Biochemist: The target is a SnoaL-like polyketide cyclase from Chitinophagaceae, and the binder is a 75-residue helical miniprotein.

Target sequence: MSLRAFIHDFYENAINGKAKTRALLEPFVADETLLEHVDSFEAGFPLYRVAIEDIVEEGNRIVLRARFHGTHTGNFNGIPASGRTVEVPFMMMYHIEDGKIVQHWLFADTMDLLTQMGMMKRPEAQAAV

Starting binder: SEDDRVIDLAARSSGRYSRRDYRRLVDAIKRADSDFTPGQLFLLLEFLVQYLAYTGLDPSKLSIEELERIFREAM

Where do they meet?

Structural biologist: The site comprises target loop F76 to I79, helical residues T110, M111 and L114, and the following loop from M119 to P123. The binder presents mainly helix 3, with the end of helix 4. All structures and binding effects here come from computation rather than experiment.

Biochemist: Take the binder changes Y51->H/F71->Y. Y51 in helix 3 rests against target M111 and P123, and F71 in helix 4 against target M120.

Structural biologist: Predicted affinity falls sharply, with no reliable placement of the binder. Both changes add polarity against nonpolar partners, which may be the cost.

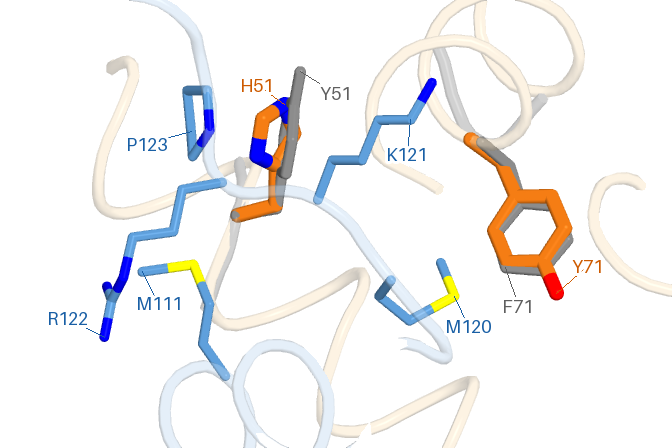
Y51->H/F71->Y overlaid on the earlier pose near target M111, M120 and P123, with old side chains gray, new ones orange and target residues blue. The close-ups each come from a single predicted structure, whose polar contacts are dashed; the text goes by what most predictions agree on, which may be fewer bonds.

Biochemist: What about Y22->L/V26->L, in helix 2? Neither residue has a steady target contact.

Structural biologist: The modelled interface improves, and this candidate becomes the baseline. Neither leucine engages the target, but binder L43 gains contact with target L114, perhaps through altered packing between the binder's helices.

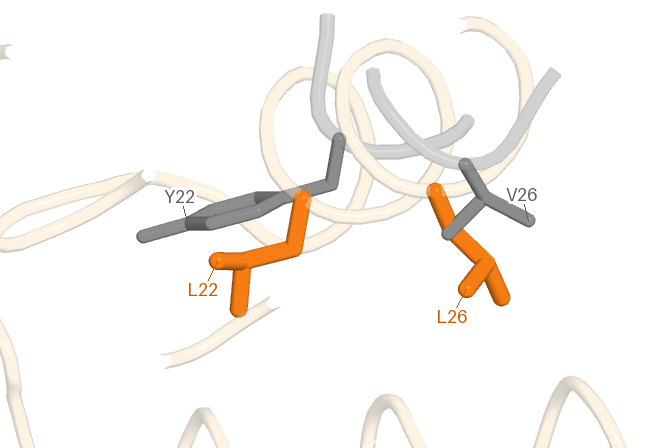
Y22->L/V26->L, with no target residue near enough to draw.

Biochemist: Next is E2->A/S13->A/E46->L. The helix 1 pair lack target partners, while E46 in helix 3 hydrogen-bonds to target T110.

Structural biologist: Predicted binding is weaker. Leucine still touches target T110 but cannot hydrogen-bond. A polar side chain may suit that spot, though the alanines could also matter.

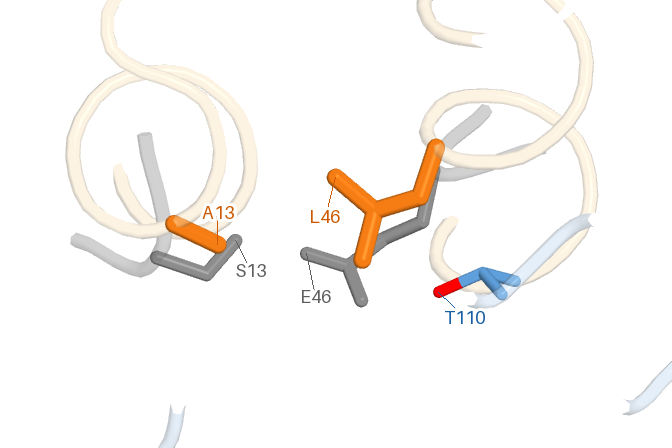
E46->L and S13->A, shown with target T110.

Biochemist: And L43->F/F47->E, both in helix 3? L43 contacts target F76, N77 and L114; F47 lies against target M111, L114 and M120.

Structural biologist: The pair is predicted to be strongly deleterious, and no dependable pose emerges. Burying glutamate's charge among methionines and leucine is a likely penalty.

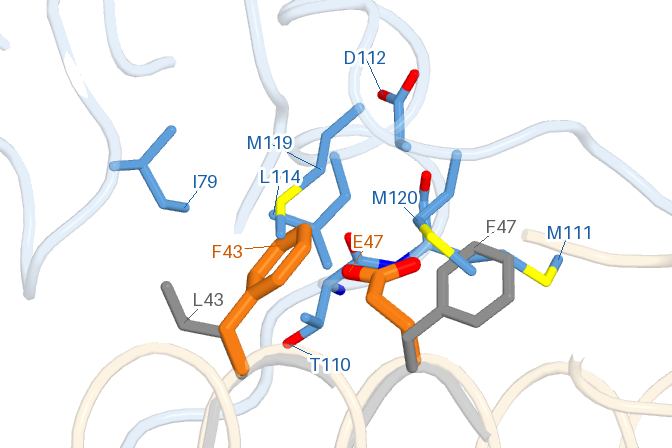
L43->F/F47->E overlaid on the earlier pose beside target M111, L114 and M120.

Biochemist: F47->L/E73->D puts leucine at that patch and shortens helix 4's E73, which only grazes target K121.

Structural biologist: It is far inferior by the score, with an uncertain binding mode. Hydrophobicity alone may not replace phenylalanine's broad ring, although the aspartate's effect cannot be separated.

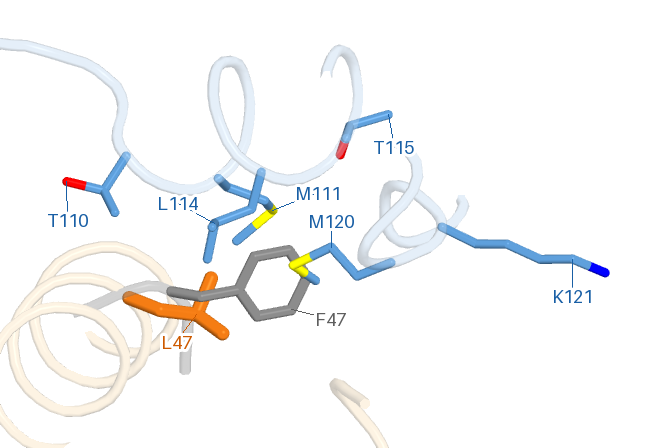
F47->L among target M111, L114 and M120.

Biochemist: How does F47->W/Q50->E fare? A helical turn beyond F47, Q50 hydrogen-bonds to the backbone of target A108, T110 and M111.

Structural biologist: Predicted affinity falls steeply, leaving no trustworthy pose. Tryptophan may crowd the hydrophobic patch, and glutamate cannot donate hydrogen bonds as glutamine's amide does.

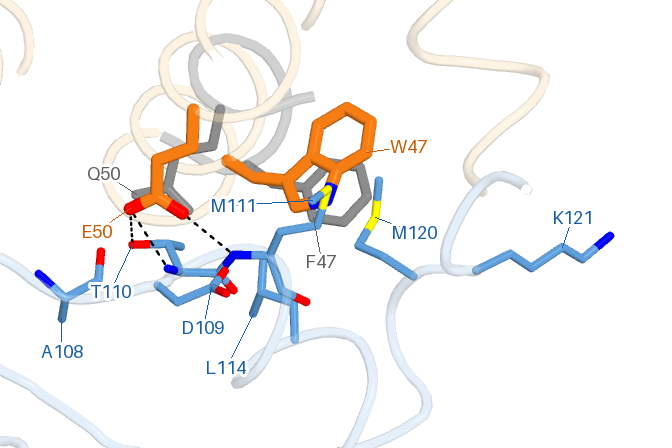
F47->W/Q50->E near target A108, T110, M111 and M120.

Biochemist: Consider L43->F/Y54->L/L57->Y. L43 sits by target F76, N77 and L114, helix 3's Y54 by target M111 and P123, and loop residue L57 by target V129.

Structural biologist: The modelled interface deteriorates. F43 trades target N77 for T110, L54 keeps its partners, and Y57 has none. Binder Q50 loses its bonds to target A108 and T110, suggesting that the helix sits differently.

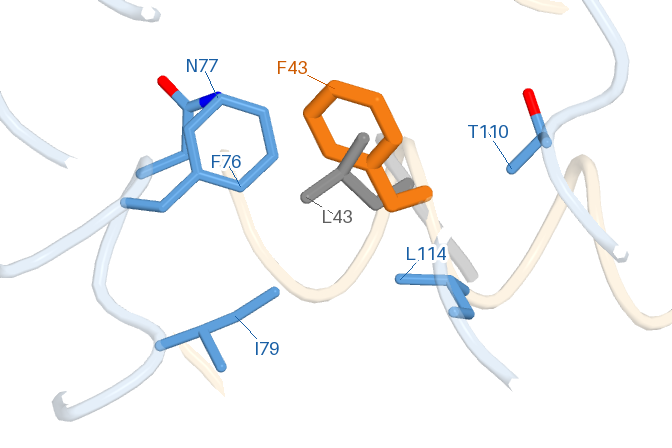
L43->F beside target F76, N77, T110 and L114.

Biochemist: What of L44->D/E46->V/L57->R? L44 in helix 3 covers target M119 and M120; the others touch target T110 and V129, respectively.

Structural biologist: Predicted binding is much weaker, and the binder cannot be placed with confidence. Aspartate against two methionines is a plausible cause, though any of the changes could contribute.

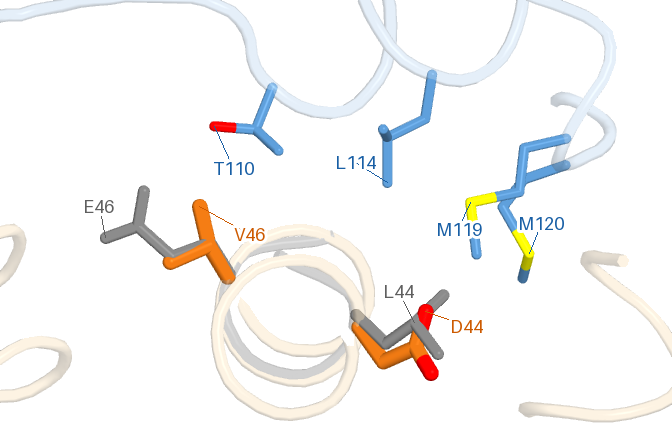
L44->D and E46->V overlaid on the earlier pose near target T110, M119 and M120.

Biochemist: Then E46->Y/Y51->Q/A74->V? E46 meets target T110, Y51 meets target M111 and P123, and helix 4's A74 shares a backbone hydrogen bond with target K121.

Structural biologist: This candidate scores as far inferior, without a credible pose. Losing the ring against the target's proline may hurt, as may extra bulk at the other positions.

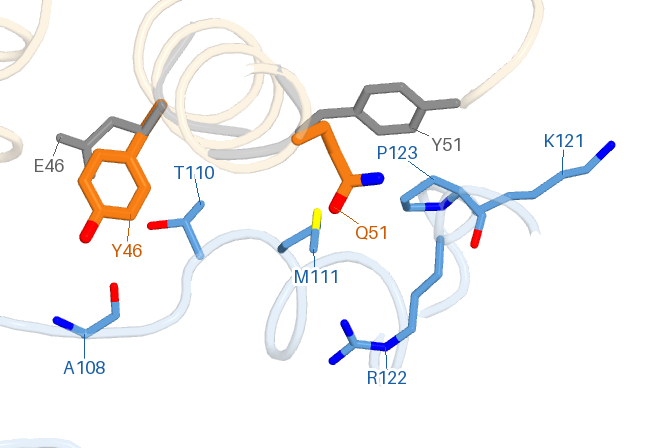
Y51->Q and E46->Y overlaid on the earlier pose by target T110, M111 and P123.

Biochemist: F47->Y/Y54->F adds a hydroxyl to the ring facing target M111, L114 and M120, and removes one beside target M111 and P123.

Structural biologist: There is a large fall in predicted affinity. The pose is too uncertain for contacts to explain it.

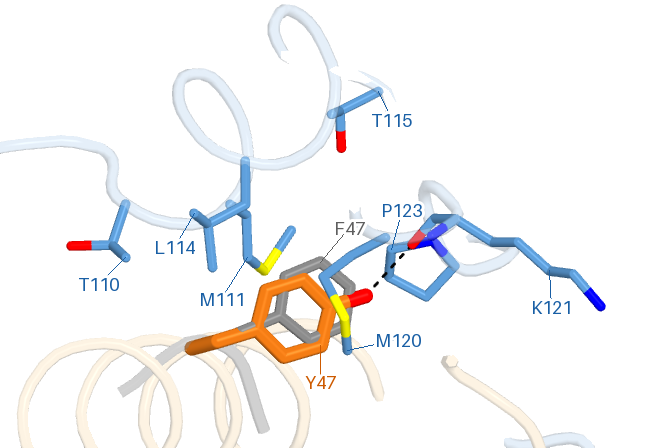
F47->Y near target M111, L114 and M120.

Biochemist: And L43->W/E46->Q, where leucine lies against target F76, N77 and L114 and glutamate bonds to target T110?

Structural biologist: That is predicted to be deleterious. W43 reaches target F41, T110 and L113 but leaves L114, while Q46 touches target T110 without the bond. Wider reach apparently need not mean better fit.

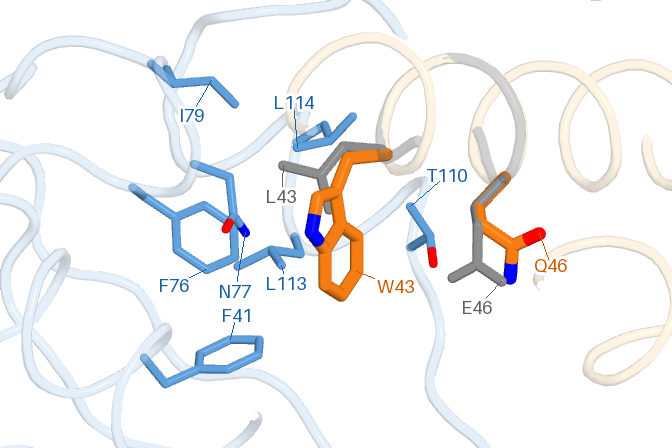
L43->W/E46->Q with target F41, F76, T110 and L113.

Biochemist: What happens with Q40->N/E46->F/A74->S? Q40, early in helix 3, bonds to the backbone of target N77 and G78. The others meet target T110 and K121.

Structural biologist: The modelled interface deteriorates badly, with no convincing arrangement. Asparagine may be too short to reproduce glutamine's bonding, but its effect is not isolated.

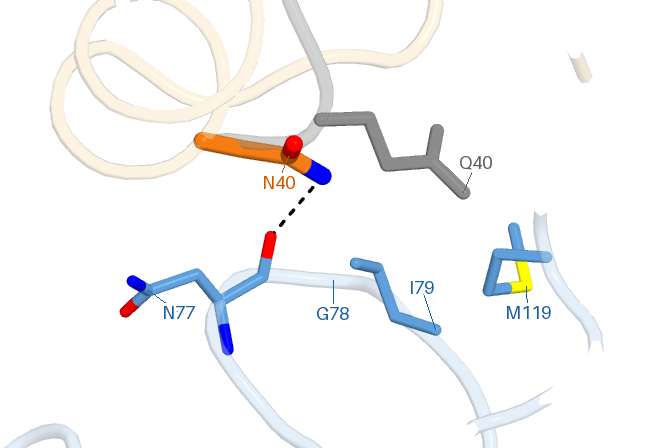
Q40->N beside target N77, G78 and I79.

Biochemist: S34->P/T37->V alters the loop before helix 3. S34 has no steady partner, and T37 only brushes target N77 and G78.

Structural biologist: Predicted affinity rises, and both changes join the baseline. The contacts stay essentially the same and do not explain the gain; proline might stiffen the loop in a useful shape.

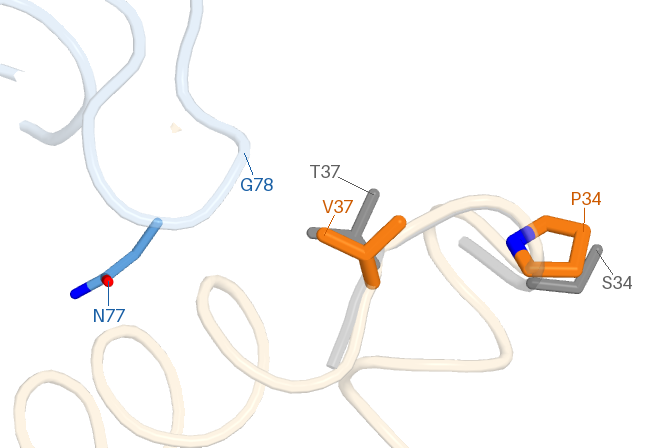
S34->P/T37->V near target N77 and G78.

Biochemist: How about D21->T/D35->S/F42->D? These lie in helix 2, the loop and helix 3, all without steady target contacts.

Structural biologist: Predicted binding is stronger, so this becomes the baseline. The new residues also lack target contacts, suggesting an indirect effect. Binder G39 gains a backbone hydrogen bond to target N77, while binder E46 loses its bond to target T110, which therefore seems dispensable.

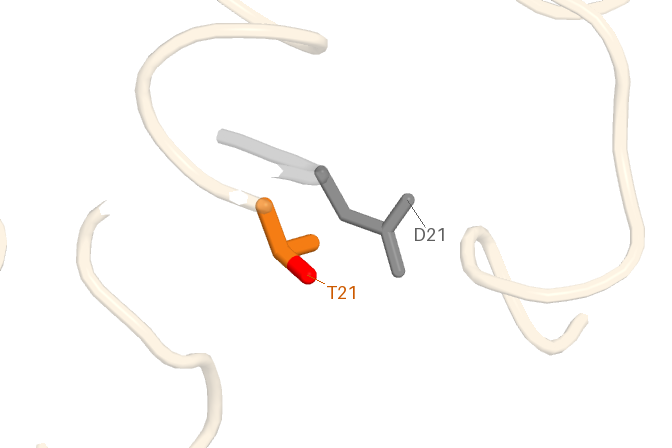
D21->T, with no target residue close enough to show.

Biochemist: Next, Y51->K/M75->H. Y51 leans on target M111 and P123, and the binder's terminal M75 on target M120.

Structural biologist: By the score, it is greatly inferior. H75 keeps its partner, but K51 scarcely reaches target M111. Binder Y54 and T55 lose target P123, and binder F71 loses target M120, so the tyrosine may support this whole end.

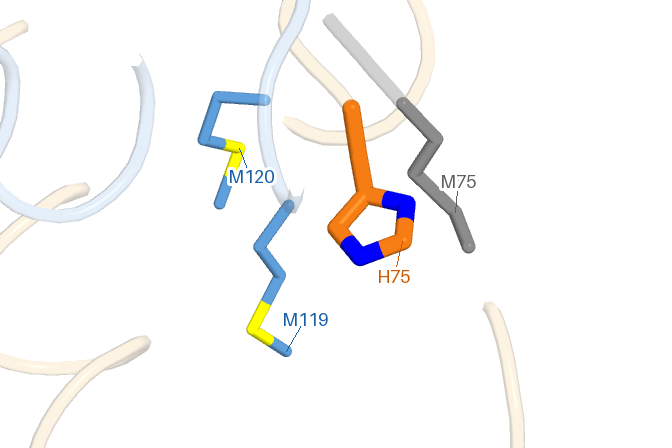
M75->H beside target M119 and M120.

Biochemist: And G39->Y/L43->V? G39 in helix 3 has that backbone bond to target N77, and L43 contacts target F76, N77 and L114.

Structural biologist: Predicted affinity falls a long way, and the placement is unreliable. Tyrosine may crowd the target loop where glycine allows a close approach, and valine has less reach than leucine.

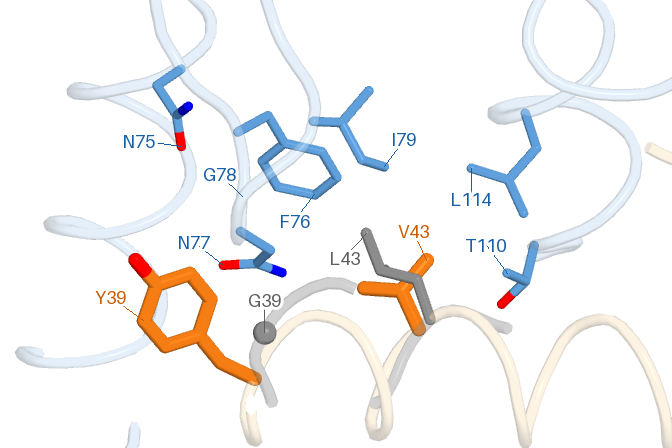
G39->Y/L43->V near target F76, N77 and L114.

Biochemist: What does Q40->M/F47->Y do? Q40 holds the backbone of target N77 and G78, and F47 occupies the patch around target M111.

Structural biologist: Modelled binding is weaker. Y47 keeps the packing and bonds to target K121's backbone. M40 contacts target N77, I79, L114 and M119, but the loop hydrogen bonds from binder positions 39 and 40 vanish, possibly outweighing those gains.

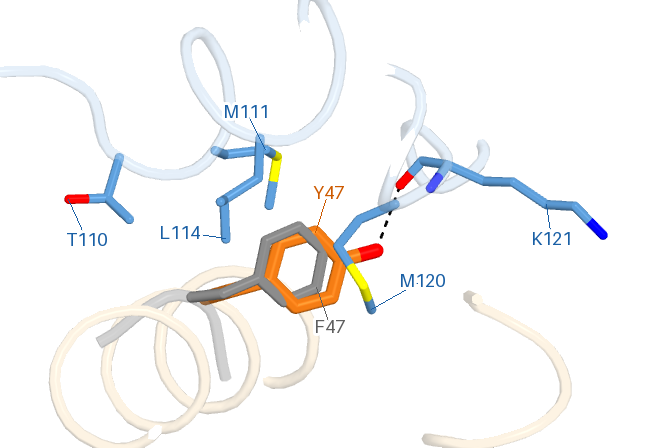
F47->Y with target M111, L114, M120 and K121.

Biochemist: Take E46->L/Y51->F, with E46 touching target T110 and Y51 touching target M111 and P123.

Structural biologist: The modelled interface deteriorates markedly. L46 retains its contact, but F51 has no steady partner, and binder Q40 loses target G78. Tyrosine's hydroxyl may help seat the ring, although E46->L also appears in an earlier weaker candidate.

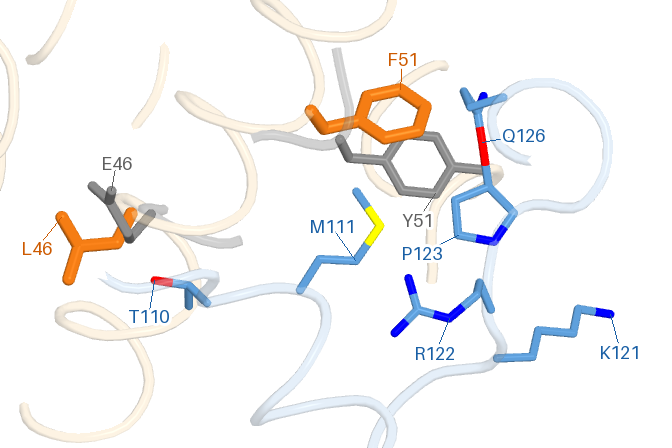
E46->L/Y51->F near target T110, M111 and P123.

Biochemist: And Q40->N/L44->Y/F47->Y? Q40 bonds to target N77 and G78, while L44 and F47 together cover target M111, L114, M119 and M120.

Structural biologist: It is predicted to be highly deleterious. Y47 again bonds to target K121, but N40 loses target G78, and Y44 exchanges target M119 for I79 and L114. Binder L43 and Y51 also lose contacts, perhaps displaced by the added bulk.

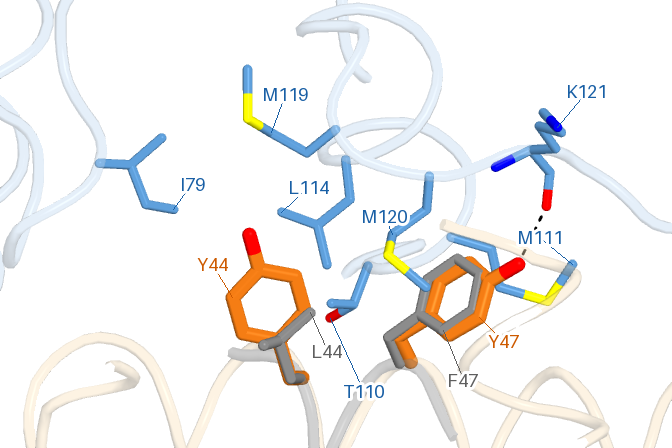
L44->Y and F47->Y among target I79, L114, M119 and M120.

Biochemist: Which design is best overall?

Structural biologist: The one carrying Y22->L/V26->L, S34->P/T37->V and D21->T/D35->S/F42->D. It is far superior to the start by the score, with a confidently predicted interface.

Final binder: SEDDRVIDLAARSSGRYSRRTLRRLLDAIKRADPSFVPGQLDLLLEFLVQYLAYTGLDPSKLSIEELERIFREAM

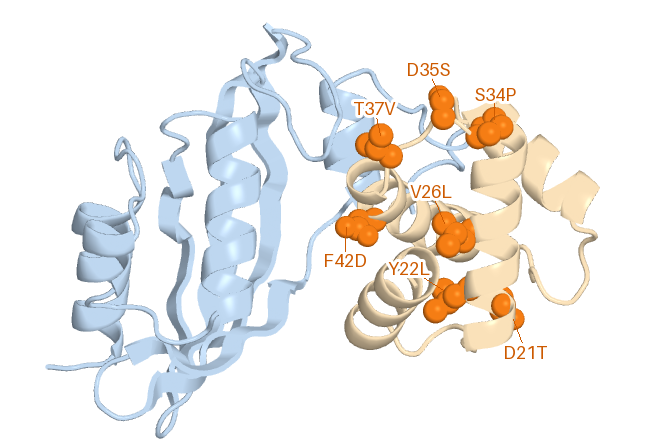
The final complex, with the target pale blue, the binder pale orange and side chains differing from the start as orange spheres.

Biochemist: So what does this target want from a binder?

Structural biologist: The predictions favor a hydrophobic face on helix 3: leucines at 43 and 44 for target F76, L114, M119 and M120, phenylalanine at 47 for target M111, L114 and M120, and tyrosines at 51 and 54 for target M111 and P123. Binder Q40 and Q50 supply hydrogen bonds to the target backbone, with a small G39 beside target N77. Binder F71 and M75 add packing on target M120, and binder A74 bonds to target K121.

They disfavor candidates with charge at binder positions 44, 47, 50 or 51, a resized residue at 43, or even conservative replacements of Q40, F47 and Y51. Because the changes come in groups, these individual preferences are inferences. The predicted gains all come from keeping that face intact and adjusting residues with little or no target contact.